The target is a Dps DNA-binding ferritin-like protein from an uncultured Caudovirales phage.

Target sequence: MEQLQKAAKVAFASEFTFYLKAHFFHWNVEGINFQELHALFDTINSEVYSAIDPFAEKIRALGAYAPGSNSRFSVLSQINDETSVKPAEAMVAELLQDSDNMVKVLKRVYDMAEVAGEHGFSNFLAERMDAHRKHSWQLRATSK

Starting nanobody, numbered sequentially along the chain: EVQLVESGGGLVQAGGSLRLSCVASGIITDTNLLAWYRQPPGNERDWVATIYKGKIWYADSVKGRFTVSRDNAKNTLYLQMNSLEPEDTATYYCWDQNHNIWGQGTLVTVSS

Backbone model:
């Protein structure tokens, strides 16, 4: 249980960091493809943000407190906290790799939840993996 | 399990050149997103350049002066820095996004 709770917190912090990066890129993207990328980054950050509250509540249901501070997210996250504005194509490439990495991070927690018999939580994690597979598909198609 | 080690930093006069290397201990392919960042003394880490699937992007402040290349057979990322300016003084870090790992950094000091 304690190891599952720790892994869940890592994935949760990573989702929040991913959301913030996608939102940051939405605010700052420039170039000939601005309209399309502004909308795509908005769709992605909004979808991930909508999962933050449910994810925190899953952690609570496991018997742990959800982390809720910038310093804790920075320590826990497996997604790099990006501070630089980049060319639009570089933003797409970074989010694509981050979305692929999110699937890996979520998969580790999913496997632990399955072993622990936490099938409601593993179902939620599977939904998060599917959402990031969709994000990865759209970002990859955009990067071509 | 992948570790990154930067080298090639040092003291150089303004207008000079340096070549930085970043050697990975693990397998790196063209699907790895690799980047150079730098941290000027007392400041935040700033993005310098990214290489991914044969595409390379540069920060405006280094475009035309810095060149990134990679040698997949040697698991090495390079940063060729020309026309160095005092503002380029920083610790330079290599980053592998796929493994979310940073090197230890190599210090570049550009004297006026």
């Amino acid at each position: 249980m304690e190891q599952l709770q720790k892994a869940a917190k890592v994935a949760f912090a990573s989702e929040f960091t991913f959301y913030l990066k996608a939102h940051f890129f939405h605010w700052n993207v420039e170039g000939i493809n601005f309209q399309e990328l502004h909308a795509l980054f908005d769709t992605i950050n909004s979808e991930v943000y909508s999962a933050i509250d449910p994810f925190a509540e899953k952690i609570r249901a496991l018997g742990a407190y959800a982390p809720g501070s910038n310093s804790r997210f920075s320590v826990l996250s497996q997604i790099n906290d990006e501070t630089s504005v980049k060319p639009a194509e570089a933003m797409v490439a970074e989010l694509l790799q981050d979305s692929d990495n999110m699937v890996k991070v979520l998969k580790r927690v999913y496997d632990m939840a399955e072993v622990a018999g936490e099938h409601g939580f593993s179902n939620f994690l599977a939904e998060r993996m599917d959402a990031h597979r969709k994000h990865s598909w759209q970002l990859r198609a955009t990067s071509k | 399990e992948v570790q990154l080690v930067e080298s090639g930093g040092g003291l150089v006069q303004a207008g000079g050149s340096l070549r930085l290397s970043c050697v990975a201990s693990g397998i790196i392919t063209d699907t790895n997103l690799l980047a150079w960042y730098r941290q000027p003394p007392g400041n935040e880490r700033d993005w310098v350049a990214t290489i991914y699937k044969g595409k390379i992007w540069y920060a405006d402040s280094v475009k035309g002066r810095f060149t990134v290349s990679r040698d997949n057979a040697k698991n090495t990322l390079y940063l060729q820095m020309n026309s160095l300016e005092p503002e380029d003084t920083a610790t330079y870090y290599c980053w592998d996004q796929n493994h979310n790992i940073w090197g230890q950094g190599t210090l570049v000091t550009v004297s006026s």

None of these binders has been made or assayed, so all structures and effects on binding are predictions.

## Variant 1

The binder mutations T31W in CDR1 and Y52E in CDR2 lower predicted affinity. Y52 lies against target A93 and Q97 and hydrogen-bonds to the latter, whereas glutamate only grazes A93. W31 finds no lasting contact to replace threonine's faint one with target Q97. Losing the ring at 52 is a plausible cause, and the starting design remains the running best.

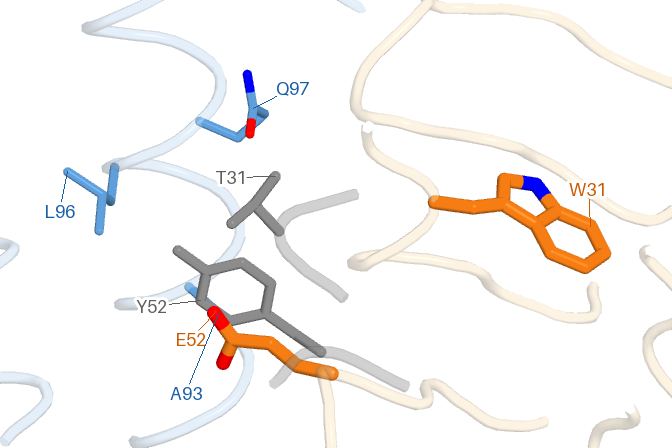
Y52E and T31W near target A93, L96 and Q97, with old side chains gray, new ones orange and target residues blue. Each close-up shows one of several predicted models, with close polar atoms joined by dashes; the description keeps to bonds found in a majority of the models.

## Variant 2

K55N in CDR2 with Q97R in CDR3 is strongly disfavored by the calculation. In the running best, K55 forms a salt bridge with target E89, while binder Q97 hydrogen-bonds to target D98, N101 and the backbone of E94. Both sets of interactions are at stake, but the variant cannot be placed reliably, so no new contacts are available to explain the result. It is dropped.

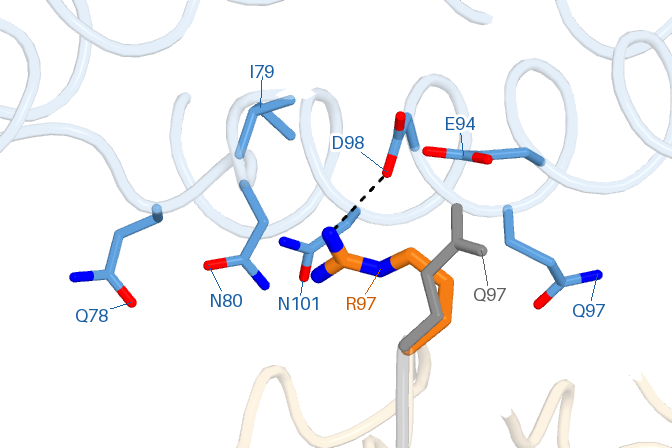
Q97R among target residues including E94, Q97, D98 and N101.

## Variant 3

When Q97R is paired with N100D, also in CDR3, the modelled interaction gets weaker. Arginine gains a salt bridge to target D98 and a hydrogen bond to the Q78 backbone, but gives up glutamine's bonds to E94 and N101. Binder D100 still touches Q78 but loses asparagine's bond to its backbone. A new salt bridge evidently need not repay lost hydrogen bonds, and neither mutation is kept.

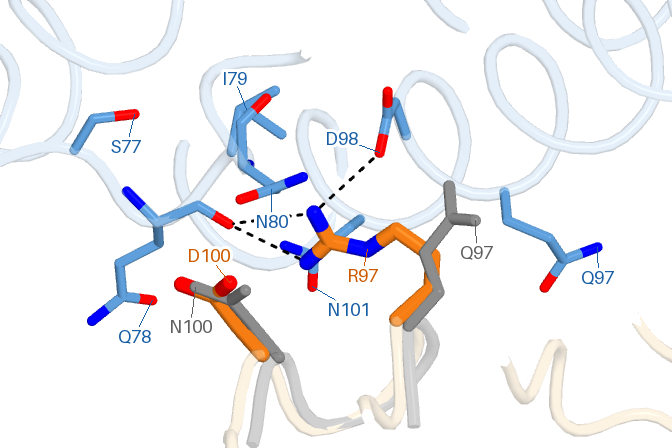
Q97R and N100D near target Q78, Q97, D98 and N101.

## Variant 4

L33A in CDR1 and N98Y in CDR3 are predicted to be tolerated, with no clear gain. Alanine keeps leucine's contact with target Q97 but no longer reaches A93. Tyrosine rests against target Q97 where asparagine made a hydrogen bond. Binder Q97 loses two hydrogen bonds while W95 gains contact with target E94, so gains and losses may cancel. The running best stands.

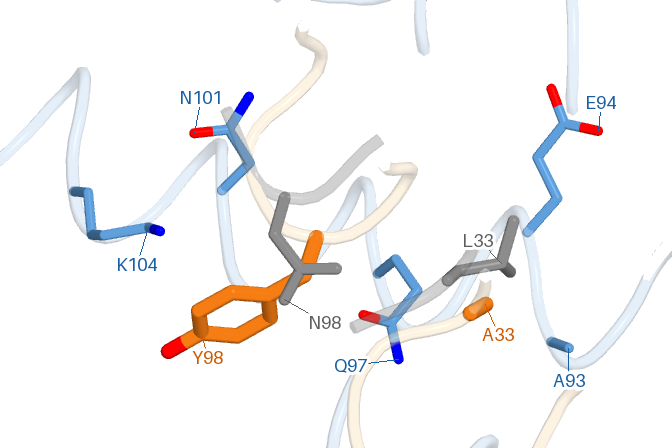
N98Y and L33A near target A93, Q97 and K104.

## Variant 5

With T31S and Q97N, predicted affinity is higher. Position 31 goes from brushing target Q97 to making a backbone hydrogen bond with it. The shorter amide at binder 97 keeps the bonds to target D98 and N101 but releases E94, which binder L33 and W95 now contact. K55 gains a bond to the target S143 backbone, while Y52 and R45 each lose one hydrogen bond.

Smaller side chains may let the loops settle better against this helix, though the credit cannot be divided. This variant becomes the running best.

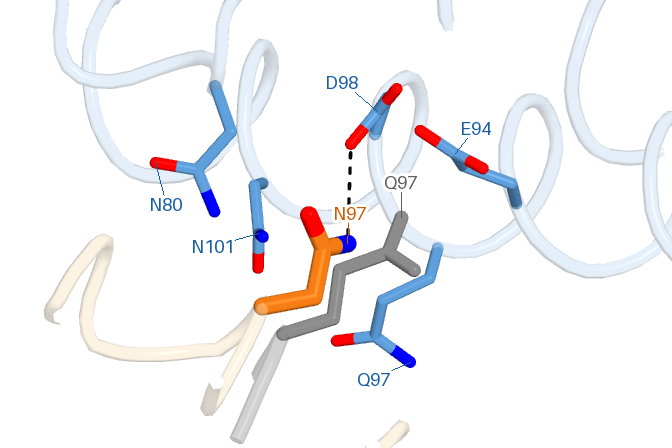
Q97N beside target N80, E94, Q97, D98 and N101.

## Variant 6

N98R and I101R, both in CDR3, leave predicted affinity about the same. Arginine 98 trades asparagine's packing and hydrogen bond with target Q97 for a backbone bond, and brings a positive charge close to target K104, a potentially repulsive pairing. Binder position 101 has no lasting contact with either side chain. Neither mutation is retained.

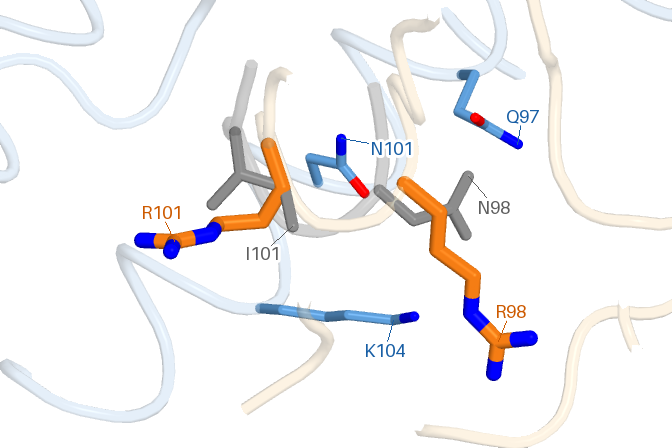
N98R and I101R with target Q97, N101 and K104.

## Variant 7

The calculation is indifferent to N98Y combined with N100Q. Tyrosine preserves packing and a hydrogen bond at target Q97 and reaches far enough to bond with K104. At binder 100, glutamine shifts the hydrogen bond from the backbone of target S77 to that of Q78 and loses contact with N80. One change could be offsetting the other, and the running best stays.

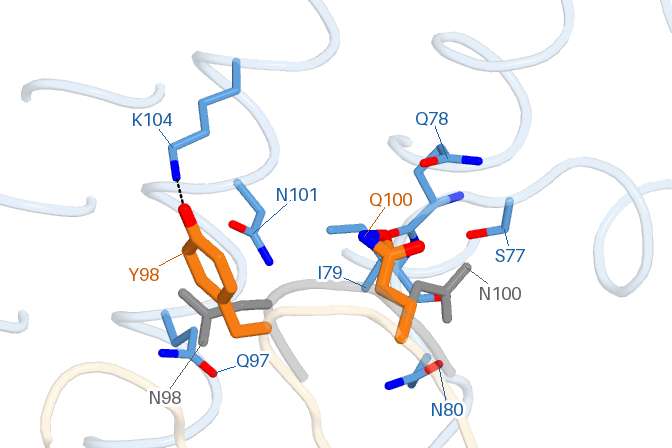
N100Q and N98Y near target S77, Q78, N80, Q97 and K104.

## Variant 8

S31Y with Y52F leaves the modelled interaction essentially unchanged. Y31 retains the backbone bond to target Q97 and adds a hydrogen bond to target D100. F52 touches target L96 as well as A93, a natural setting for a nonpolar ring. However, binder N97 and N98 each lose an interaction with target Q97, which may cancel these gains. The pair is set aside.

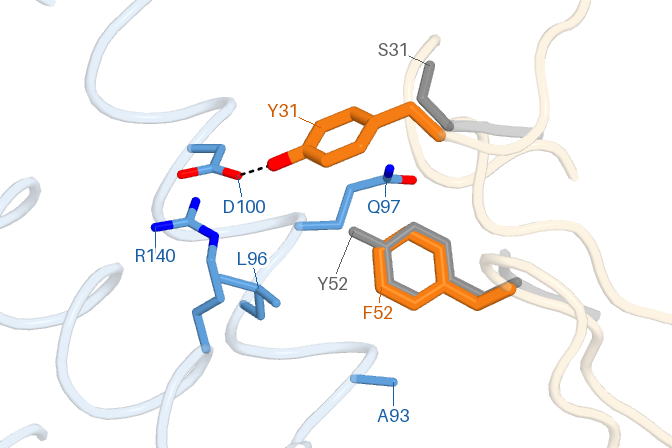
Y52F and S31Y near target A93, L96, Q97 and D100.

## Variant 9

Y52R together with N97Q is predicted to be damaging. Arginine loses tyrosine's contact with target A93 and finds no steady substitute. Glutamine 97 recovers its hold on target E94, but L33 and W95 lose theirs, and S31 loses its bond to target Q97. Several changes from variant 5 are thus reversed, and a charge at 52 again accompanies a setback. Both mutations are discarded.

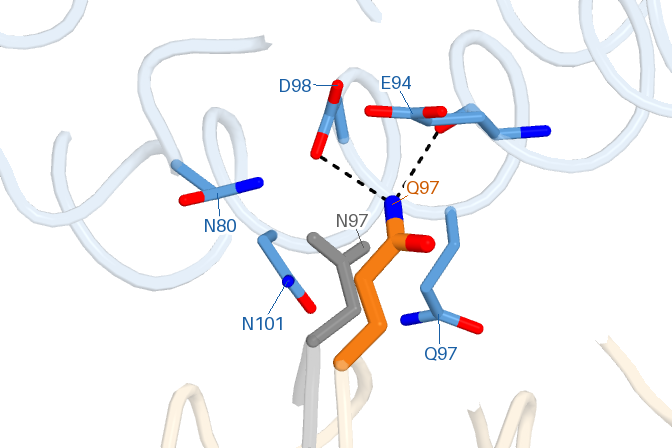
N97Q among target N80, E94, Q97, D98 and N101.

## Variant 10

By the model, a binder with S31N and the CDR3 mutation D96N is about as likely to bind as the running best. Asparagine 31 keeps the bond to target Q97, as one might expect of a backbone interaction. Binder position 96 has no steady target contact before or after. Elsewhere, new packing by W47 and W57 comes with lost hydrogen bonds from K55 and N100. Nothing is carried forward.

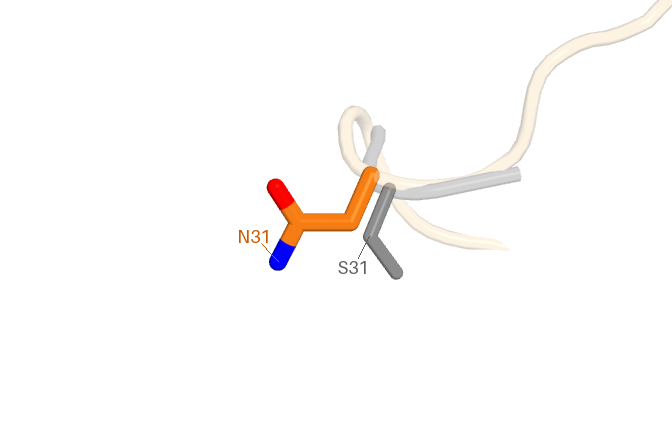
S31N, with no target residue near enough to be drawn.

## Variant 11

L33N and N98S have little net effect on predicted affinity. Leucine's packing against target A93 and E94 dwindles to glancing contacts, while serine 98 reproduces asparagine's interactions with target Q97. Binder N97 gains a bond to the E94 backbone as S31 loses its bond to target Q97. Position 33 seems able to accept a neutral polar residue, but the running best is unchanged.

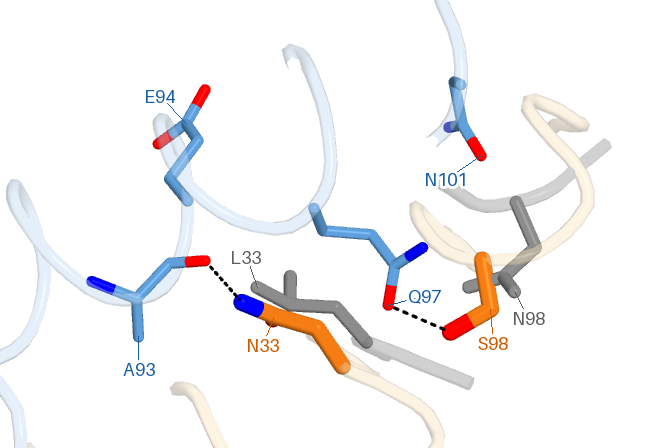
L33N and N98S near target A93, E94, Q97 and N101.

## Variant 12

The calculation disfavors L33P with D96E. Proline touches target Q97 instead of A93 and E94, and binder position 96 remains out of steady contact. S31 loses its backbone bond and W57 leaves target A93, although K55 regains its salt bridge with E89. Variant 11 absorbs similar losses, so contacts alone do not explain the drop; proline may also strain the binder's backbone. The variant is dropped.

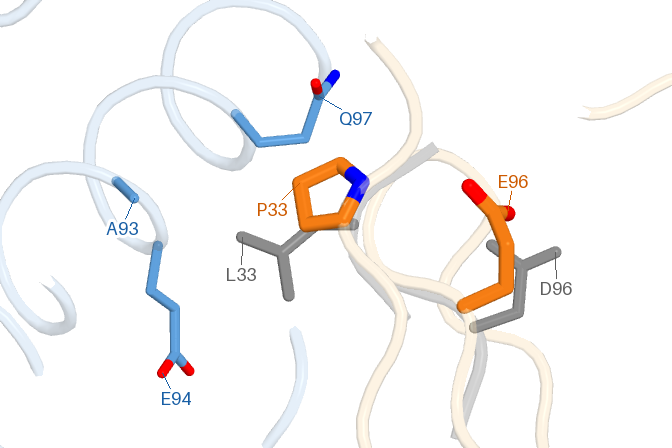
L33P and D96E with target A93, E94 and Q97.

## Variant 13

Predicted affinity is lower with L33D and the CDR2 mutation Y58N. Aspartate leaves target A93 and E94 for Q97, and position 58 loses its marginal contact with target P87. Since alanine and asparagine at 33 appear in tolerated variants, a negative charge near E94 may matter more than the loss of leucine, although Y58N could contribute. Neither is adopted.

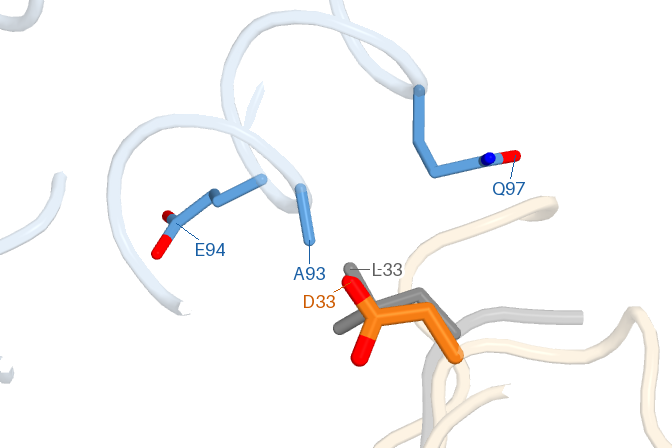
L33D facing target A93, E94 and Q97.

## Variant 14

T50S in CDR2 plus N98Y is predicted to be advantageous. Tyrosine again lies against target Q97, makes a backbone bond with it and adds a hydrogen bond to K104. Serine 50, like threonine, only skims target K86, while W57 gains contact with P87. N98Y brings no net gain in variants 4 and 7, so its value may depend on its partner, and the contacts reveal no clear role for T50S. Both mutations enter the running best.

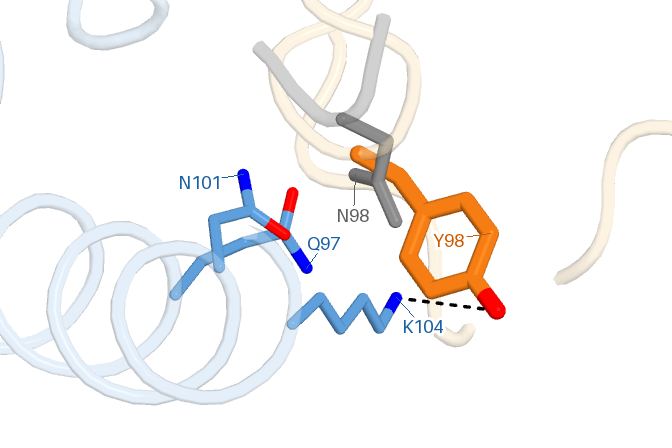
N98Y beside target Q97, N101 and K104.

## Variant 15

The modelled interaction gets stronger with Y52F and K53E, both in CDR2. Phenylalanine extends the packing from target A93 to L96. Lysine 53 has no lasting contact, but glutamate forms a salt bridge with target R140. Because Y52F makes the same contacts in the neutral variant 8, the charge reversal is the likelier source of the gain, though it is never tested alone. Both mutations are kept.

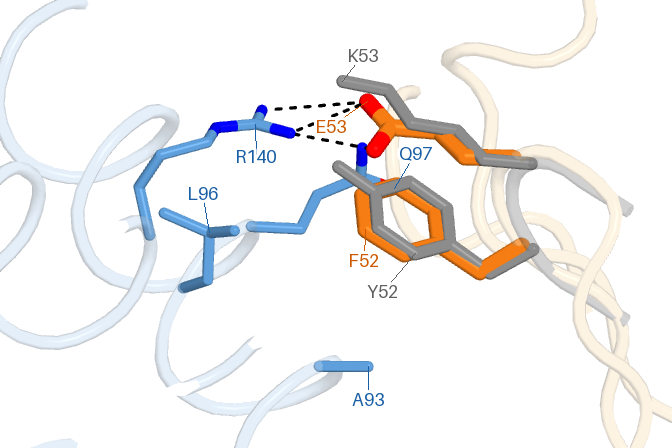
Y52F and K53E near target A93, L96, Q97 and R140.

## What the predictions favor

Variant 15 is the best design overall, carrying T31S, T50S, Y52F, K53E, Q97N and N98Y. Its predicted affinity is much higher than that of the starting nanobody, and its interface is modelled with confidence.

Final sequence: EVQLVESGGGLVQAGGSLRLSCVASGIITDSNLLAWYRQPPGNERDWVASIFEGKIWYADSVKGRFTVSRDNAKNTLYLQMNSLEPEDTATYYCWDNYHNIWGQGTLVTVSS

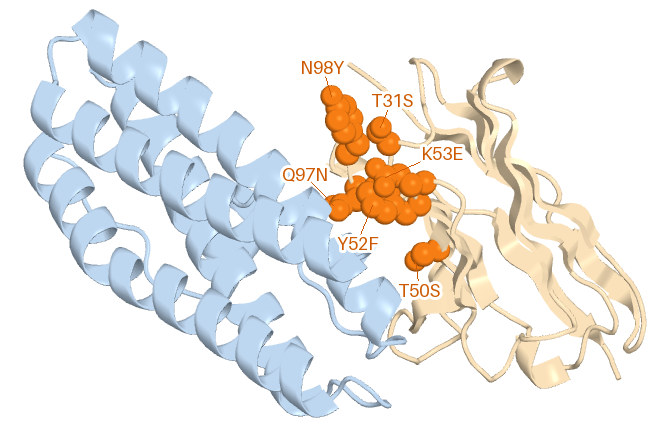
The whole final complex, with the target pale blue, the binder pale orange and side chains that differ from the start as orange spheres.

The interface centers on the target helix from E89 to K104 and the loop before it. Binder Y37, R45 and W47 hold target residues between E82 and P87, W57 covers P87, E89, A90 and A93, and W95 contacts N80 and E94. These binder positions are never mutated, so their preferences remain untested.

Elsewhere, the predictions favor an aromatic ring at binder 52 against target A93 and L96, glutamate at 53 opposite R140, and a short amide at 97 bonding to D98 and N101. Tyrosine at 98 reaches target K104 and is favored alongside serine at 50. Position 31 accepts serine, asparagine or tyrosine, each making a backbone bond to target Q97. Leucine suits 33, with alanine and asparagine tolerated, and an amide at 100 keeps a bond to the target loop.

The calculations argue against charged residues at 52, arginine at 97, and proline or aspartate at 33, with the caution that each is tested alongside a second mutation.